Researcher: The target is the archaeal large ribosomal subunit protein eL18, or possibly one domain of it. The site is a mostly helical surface where hydrophobic side chains lie among charged ones.

The target sequence is MARKKRVNQALYDASIKLRILGKKGGGKIWTVLADMLLLPKRRRVCVNVLKINRETSPGETVAVAGKVLGNGSIDHPVTVSAYSFSSAARRKILDAGGRCISLEELAKENPKGSNIRVIR

The starting design, an 89-residue minibinder, is SEERIRILRDLFILLKRSIRNMEDRMTPAQRRRGRRLMRRVRRAERIFLRRVDRITDPAALDRFLSEMESRGADLLIDLSALEKAVDAN

Modelled complex:
Amino acid sequence: MARKKRVNQALYDASIKLRILGKKGGGKIWTVLADMLLLPKRRRVCVNVLKINRETSPGETVAVAGKVLGNGSIDHPVTVSAYSFSSAARRKILDAGGRCISLEELAKENPKGSNIRVIR
Amino acid sequence: SEERIRILRDLFILLKRSIRNMEDRMTPAQRRRGRRLMRRVRRAERIFLRRVDRITDPAALDRFLSEMESRGADLLIDLSALEKAVDAN
């Protein structure tokens, strides 16, 4: 129902931005990520650095349509784009030589969305 | 097309709200940038609202919505640059 959708304006705003940037850039990934941000609370994406470490190689770029948390370790540089990062996750990614950016920033850097791994 | 129209409506609301939310943190130069950006947003919104309900040809509507989405993306990019400048104060 529409009333629950209005509870989290920040998520809705983020999804709007991705849809518009994706329309101009031509990258379907941005619409996919925008839809994932609006999943019901029980289905929203939450990923620990452990999973990012396991599923990536050095120098890869990943997108998470949700939260990145700090459980586990990451031992190689990854550009991680997400809706939000815990303090621990941000620290661990930066310490491994990686980068933490918003989904909006990645969409501006890479409008077509090429060579981006989606982790969920 | 109804979803694209709704997204564009909500985009213009978002753009205006974001500019207003920064106004108390802006320098005088940034306030001038913000006013110019707001005028561009309102002009794009006016064009959208005046035409979107009048276009009946589906191909013409698709071209119009694509143009508005492109203008919207440019406005978002400029908003983001202004936000960055204001956050650096």

Modeller: The binder faces the target with helices 1 and 3. All structures and changes in binding here come from computation, not measurement.

Researcher: What does the first trial, Leu76Met+Ile77Val, do in helix 3?

Modeller: It is predicted to weaken binding. Met76 keeps leucine's contacts with target Lys17 and Ile20 and adds Leu21, but the shorter Val77 loses target Lys108, and the binder shifts. Either substitution could be responsible, and neither is kept.

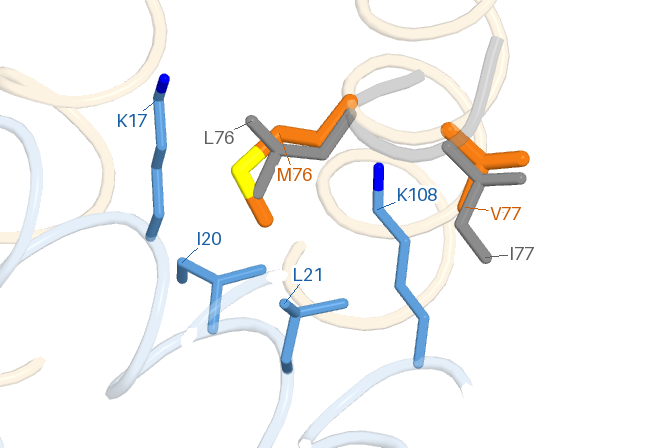
Leu76Met+Ile77Val near target Lys17, Ile20, Leu21 and Lys108, with old side chains gray, new ones orange and target residues blue. Only one of the repeated predictions is pictured each time, with dashes for its possible hydrogen bonds; the description keeps to bonds found in a majority of the models.

Researcher: What about Arg17Val+Glu69Ser?

Modeller: Predicted binding is much weaker, with no reliable placement of the binder. In the parent sequence, the best design so far, Arg17 lies against target Gln9 and forms a salt bridge with Asp13, while Glu69 touches target Lys23. Both replacements are short and uncharged, so they probably cannot maintain those interactions.

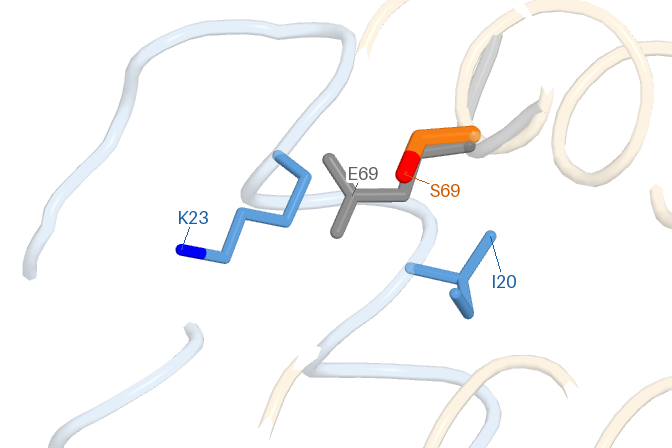
Glu69Ser laid onto the parent's pose, near target Ile20 and Lys23.

Researcher: And Glu69Tyr+Ala73Val?

Modeller: Computed binding goes down. The original residues touch target Lys23 and Lys24, respectively. The binder now docks differently: Tyr69 meets target Tyr12, Asp13 and Ile16, hydrogen bonding to Asp13, and Val73 meets Tyr12 and Leu38. The larger side chains may not fit the original arrangement.

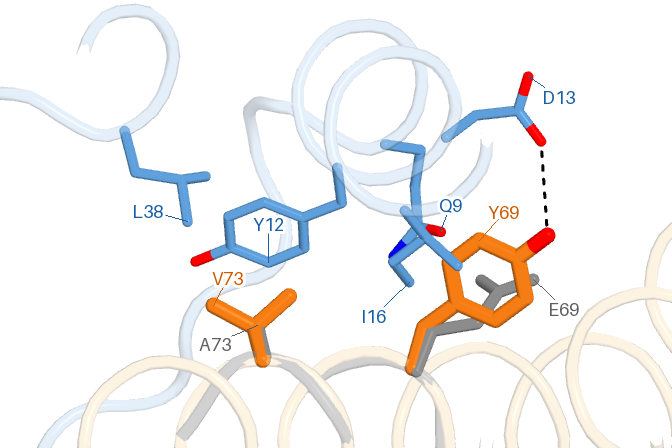
Glu69Tyr+Ala73Val near target Tyr12, Asp13, Ile16 and Leu38, with the old binder laid onto the new pose.

Researcher: How does Leu11Tyr+Lys84Phe compare?

Modeller: Predicted binding is essentially unchanged, so the parent sequence stays. In helix 1, Tyr11 retains leucine's contacts with target Ile16 and Ile20 and also reaches Lys17. Neither residue at position 84 makes lasting contact. Binder Leu76 trades target Ile20 for Leu21, and binder Ile77 loses Lys108, so gains and losses may cancel.

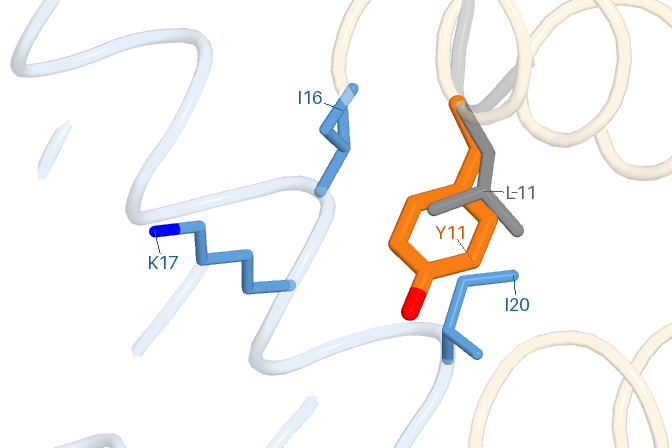
Leu11Tyr beside target Ile16, Lys17 and Ile20.

Researcher: What happens with Ala73Phe+Lys84Asp?

Modeller: The predicted effect is strongly negative, and no dependable complex emerges. Ala73 sits against target Lys24, where a phenyl ring may be too large. Lys84 has no stable target contact, although reversing its charge could also contribute.

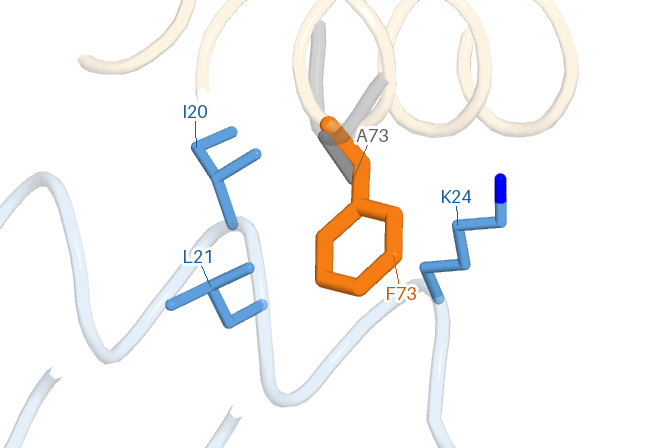
Ala73Phe laid onto the parent's pose, near target Ile20, Leu21 and Lys24.

Researcher: And Leu14Asn+Lys84Arg?

Modeller: Computed binding falls sharply, leaving the binder's position uncertain. Leu14, in helix 1, nestles against target Asp13, Ile16 and Lys17. Even charged residues offer hydrocarbon stems for packing, which polar asparagine would cover poorly. That seems a likelier cause than the conservative substitution at position 84.

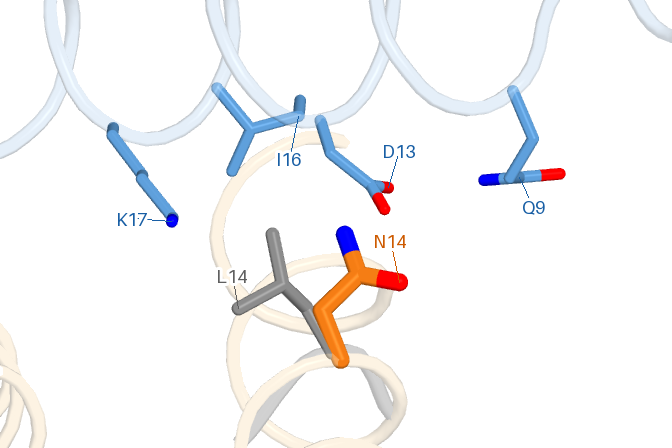
Leu14Asn laid onto the parent's pose, near target Asp13, Ile16 and Lys17.

Researcher: What does Leu8Ser+Asp74Pro do?

Modeller: It leaves predicted binding about the same and is not kept. Leu8 only grazes target Ile20, while Asp74 forms a salt bridge with target Lys24. Neither replacement holds a target contact, and proline can disrupt a helix. The binder adopts another orientation, so this says little about the bridge's value in the original one.

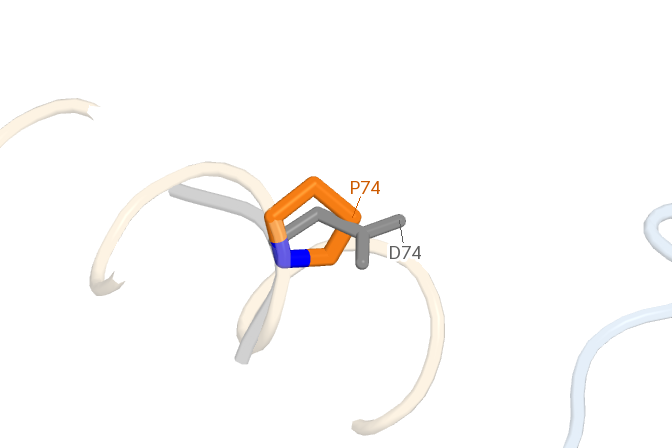
Asp74Pro, with the old binder laid onto the new pose and no target residue close enough to draw.

Researcher: What about Leu11Tyr+Ser80Glu?

Modeller: Predicted binding is improved, making this the parent sequence. Tyr11 again adds target Lys17 to Ile16 and Ile20. In helix 3, Glu80 replaces serine's hydrogen bond to target Lys108 with a salt bridge. Binder Ile7 and Leu76 lose Ile20, while Leu76 gains Leu21. The charge pair may help, since the earlier Tyr11 trial was neutral, but that trial also altered position 84.

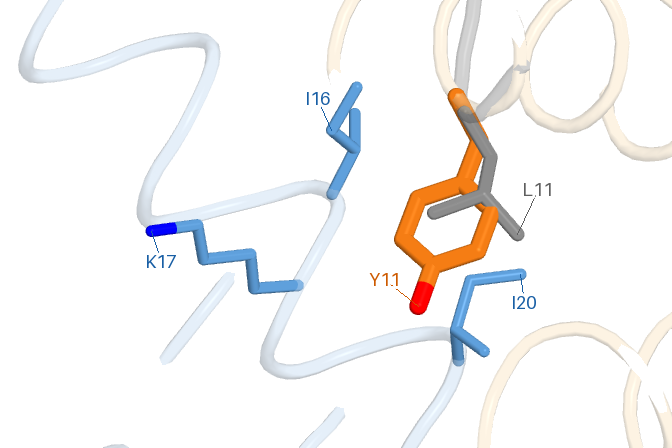
Leu11Tyr next to target Ile16, Lys17 and Ile20.

Researcher: On that background, how does Arg4Tyr+Ala73Met fare?

Modeller: It is predicted to weaken binding greatly. Tyr4, in helix 1, removes a positive charge near target Lys23 and rests on Ile20 and Lys23. Met73 touches target Ile20 and Leu21 in place of Lys24. However, binder Asp74 loses its bridge to Lys24, and Leu76 loses Lys17 and Leu21. The added bulk may displace helix 3's existing contacts.

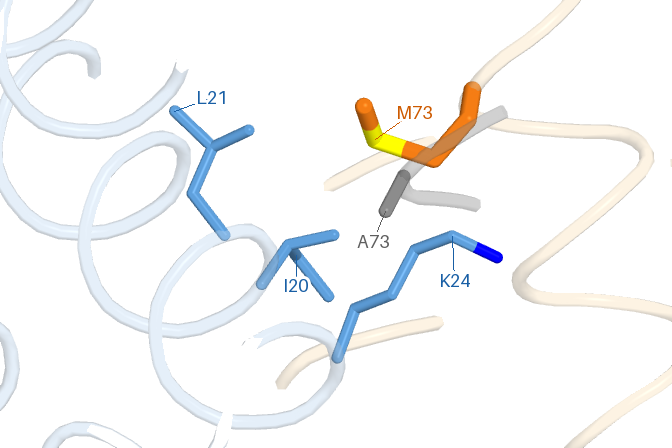
Ala73Met near target Ile20, Leu21 and Lys24.

Researcher: And Ser18Thr+Glu80Ser?

Modeller: Computed binding goes up, and both substitutions enter the parent sequence. Ser80 gives up the salt bridge but hydrogen bonds to both target Glu104 and Lys108. A neutral hydroxyl may suit these opposite charges, though glutamate also works here. Position 18 has no steady target contact before or after, and binder Arg17 loses Gln9. The gain cannot be assigned to either substitution alone.

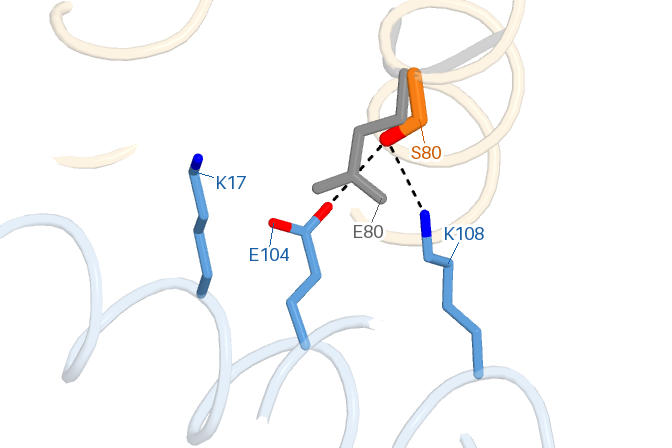
Glu80Ser near target Lys17, Glu104 and Lys108.

Researcher: What follows from Leu14Lys+Leu76Phe?

Modeller: Predicted binding is greatly reduced, and the binder cannot be placed with confidence. Leu14 covers target Asp13, Ile16 and Lys17, and Leu76 covers Lys17 and Leu21. Lysine would bring a positive charge beside target Lys17, while phenylalanine might crowd it from the other helix.

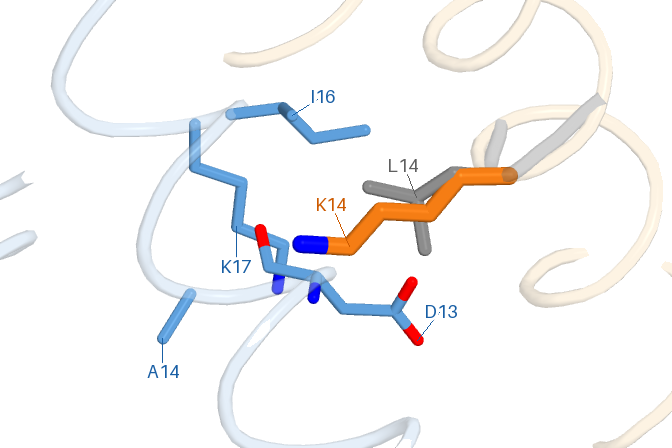
Leu14Lys laid onto the parent's pose, near target Asp13, Ile16 and Lys17.

Researcher: How about Tyr11Leu+Leu49Arg?

Modeller: This pair is predicted to strengthen binding and becomes the parent sequence. Leu11 touches target Ile16 and Ile20, as tyrosine does in the preceding design. Position 49, in helix 2, has no lasting target contact either way. Elsewhere, binder Asp10 gains Ile16, Arg17 regains Gln9, and Ile77 gains Leu21. The smaller leucine may let the helices settle more closely, or Arg49 may act indirectly.

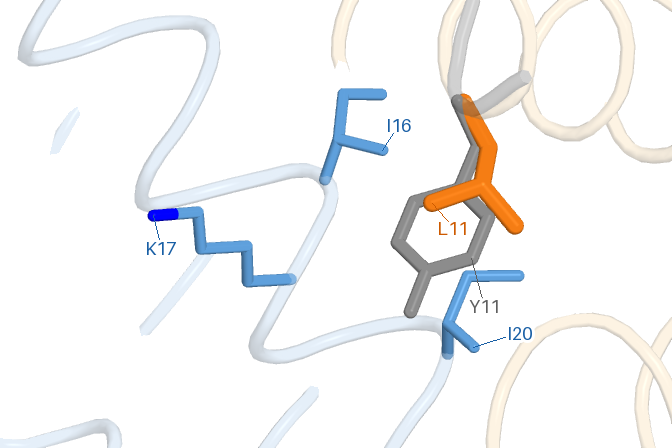
Tyr11Leu beside target Ile16, Lys17 and Ile20.

Researcher: What does Asp10Trp+Ala73Tyr give?

Modeller: The predicted effect is heavily negative, with no trustworthy docking arrangement. Asp10, in helix 1, hydrogen bonds to target Tyr12 and lies against Tyr12 and Ile16. Tryptophan removes its carboxylate, and tyrosine puts a large ring where Ala73 meets target Lys24. Either could disrupt the fit.

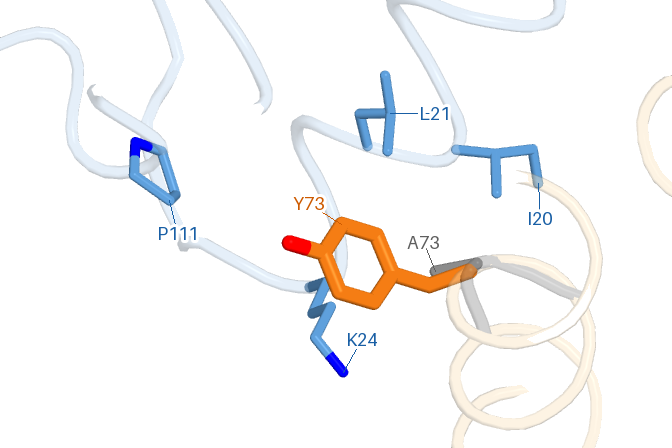
Ala73Tyr laid onto the parent's pose, near target Ile20, Leu21 and Lys24.

Researcher: And Leu14Phe+Arg17Thr?

Modeller: Predicted binding is far weaker, again without a well-defined complex. Phenylalanine stays hydrophobic but may be too broad for leucine's place against target Asp13, Ile16 and Lys17. Threonine cannot reproduce arginine's salt bridge to Asp13 and may fall short of Gln9. Both trials that remove Arg17 fare badly, though each includes another substitution.

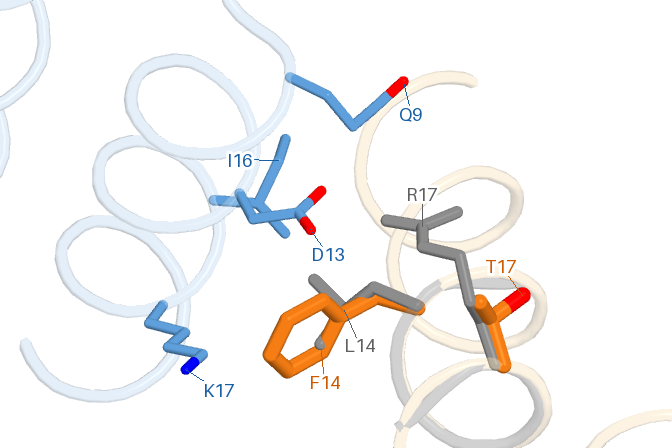
Leu14Phe+Arg17Thr laid onto the parent's pose, near target Gln9, Asp13, Ile16 and Lys17.

Researcher: What about Arg6Glu+Ile77Lys?

Modeller: Computed binding hardly moves, so neither is adopted. Arg6 has no steady target contact, whereas Glu6 forms a salt bridge from helix 1 to Arg3 in a target loop. Lys77 preserves isoleucine's contacts with target Leu21 and Lys108 but brings like charge near Lys24. Binder Leu76 gains Ile20, and Ser80 loses its bond to Glu104. These effects may offset one another.

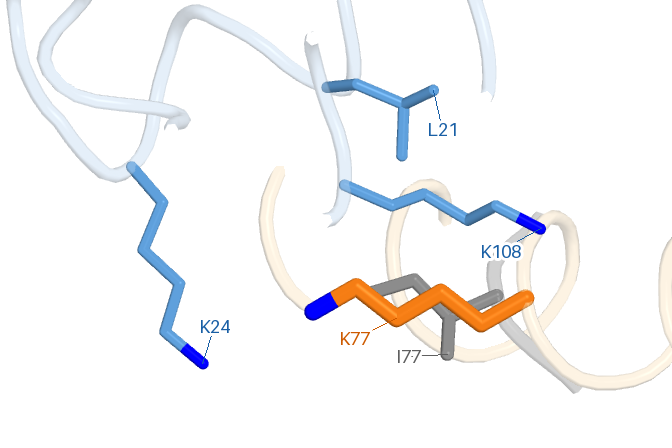
Ile77Lys near target Leu21, Lys24 and Lys108.

Researcher: And Leu8Ile+Leu14Met?

Modeller: Predicted binding is roughly unchanged, and the parent sequence stands. Ile8 loses leucine's faint contact with target Ile20. Met14 keeps target Asp13 and Lys17 but loses Ile16, as does binder Asp10. Methionine's flexible, nonpolar chain seems an adequate substitute for leucine.

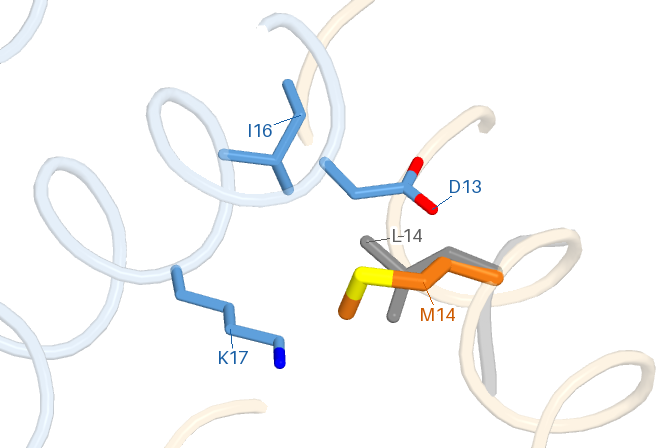
Leu14Met beside target Asp13, Ile16 and Lys17.

Researcher: Which design is best overall?

Modeller: The one from the Tyr11Leu+Leu49Arg trial: SEERIRILRDLFILLKRTIRNMEDRMTPAQRRRGRRLMRRVRRAERIFRRRVDRITDPAALDRFLSEMESRGADLLIDLSALEKAVDAN

Its predicted binding is much stronger than the starting design's, and its interface is modelled with confidence. Positions 11 and 80 are back to their original residues, so it differs only by Ser18Thr+Leu49Arg. Neither residue steadily touches the target, so direct contacts do not explain the gain. An effect on how the binder's helices sit is possible.

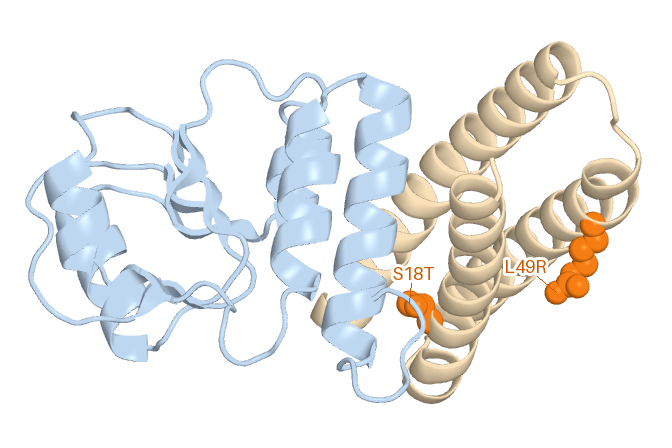
The final complex, with the target pale blue, the binder pale orange and the side chains that differ from the start as orange spheres.

Researcher: What does this target want from a binder?

Modeller: The predictions favor nonpolar side chains of moderate size at the centre. Binder Ile7, Leu11 and Leu14 cover the target helix around Ile16 and Ile20, while Leu76 and Ile77 meet Leu21 and nearby lysines. Position 11 also accepts tyrosine, and position 14 methionine.

Around them, the predictions favor matched polar partners: binder Arg17 for target Asp13, Asp10 for Tyr12, and serine or glutamate at position 80 near Glu104 and Lys108. Binder Glu69 and Asp74 face target Lys23 and Lys24, though the need for Asp74 is uncertain.

Above all, they favor keeping position 73 small, since valine, methionine, phenylalanine and tyrosine there all accompany weaker predicted binding. They also argue against polar, charged or aromatic residues at position 14 and short, uncharged ones at position 17. Because every trial pairs two substitutions, these preferences remain inferences.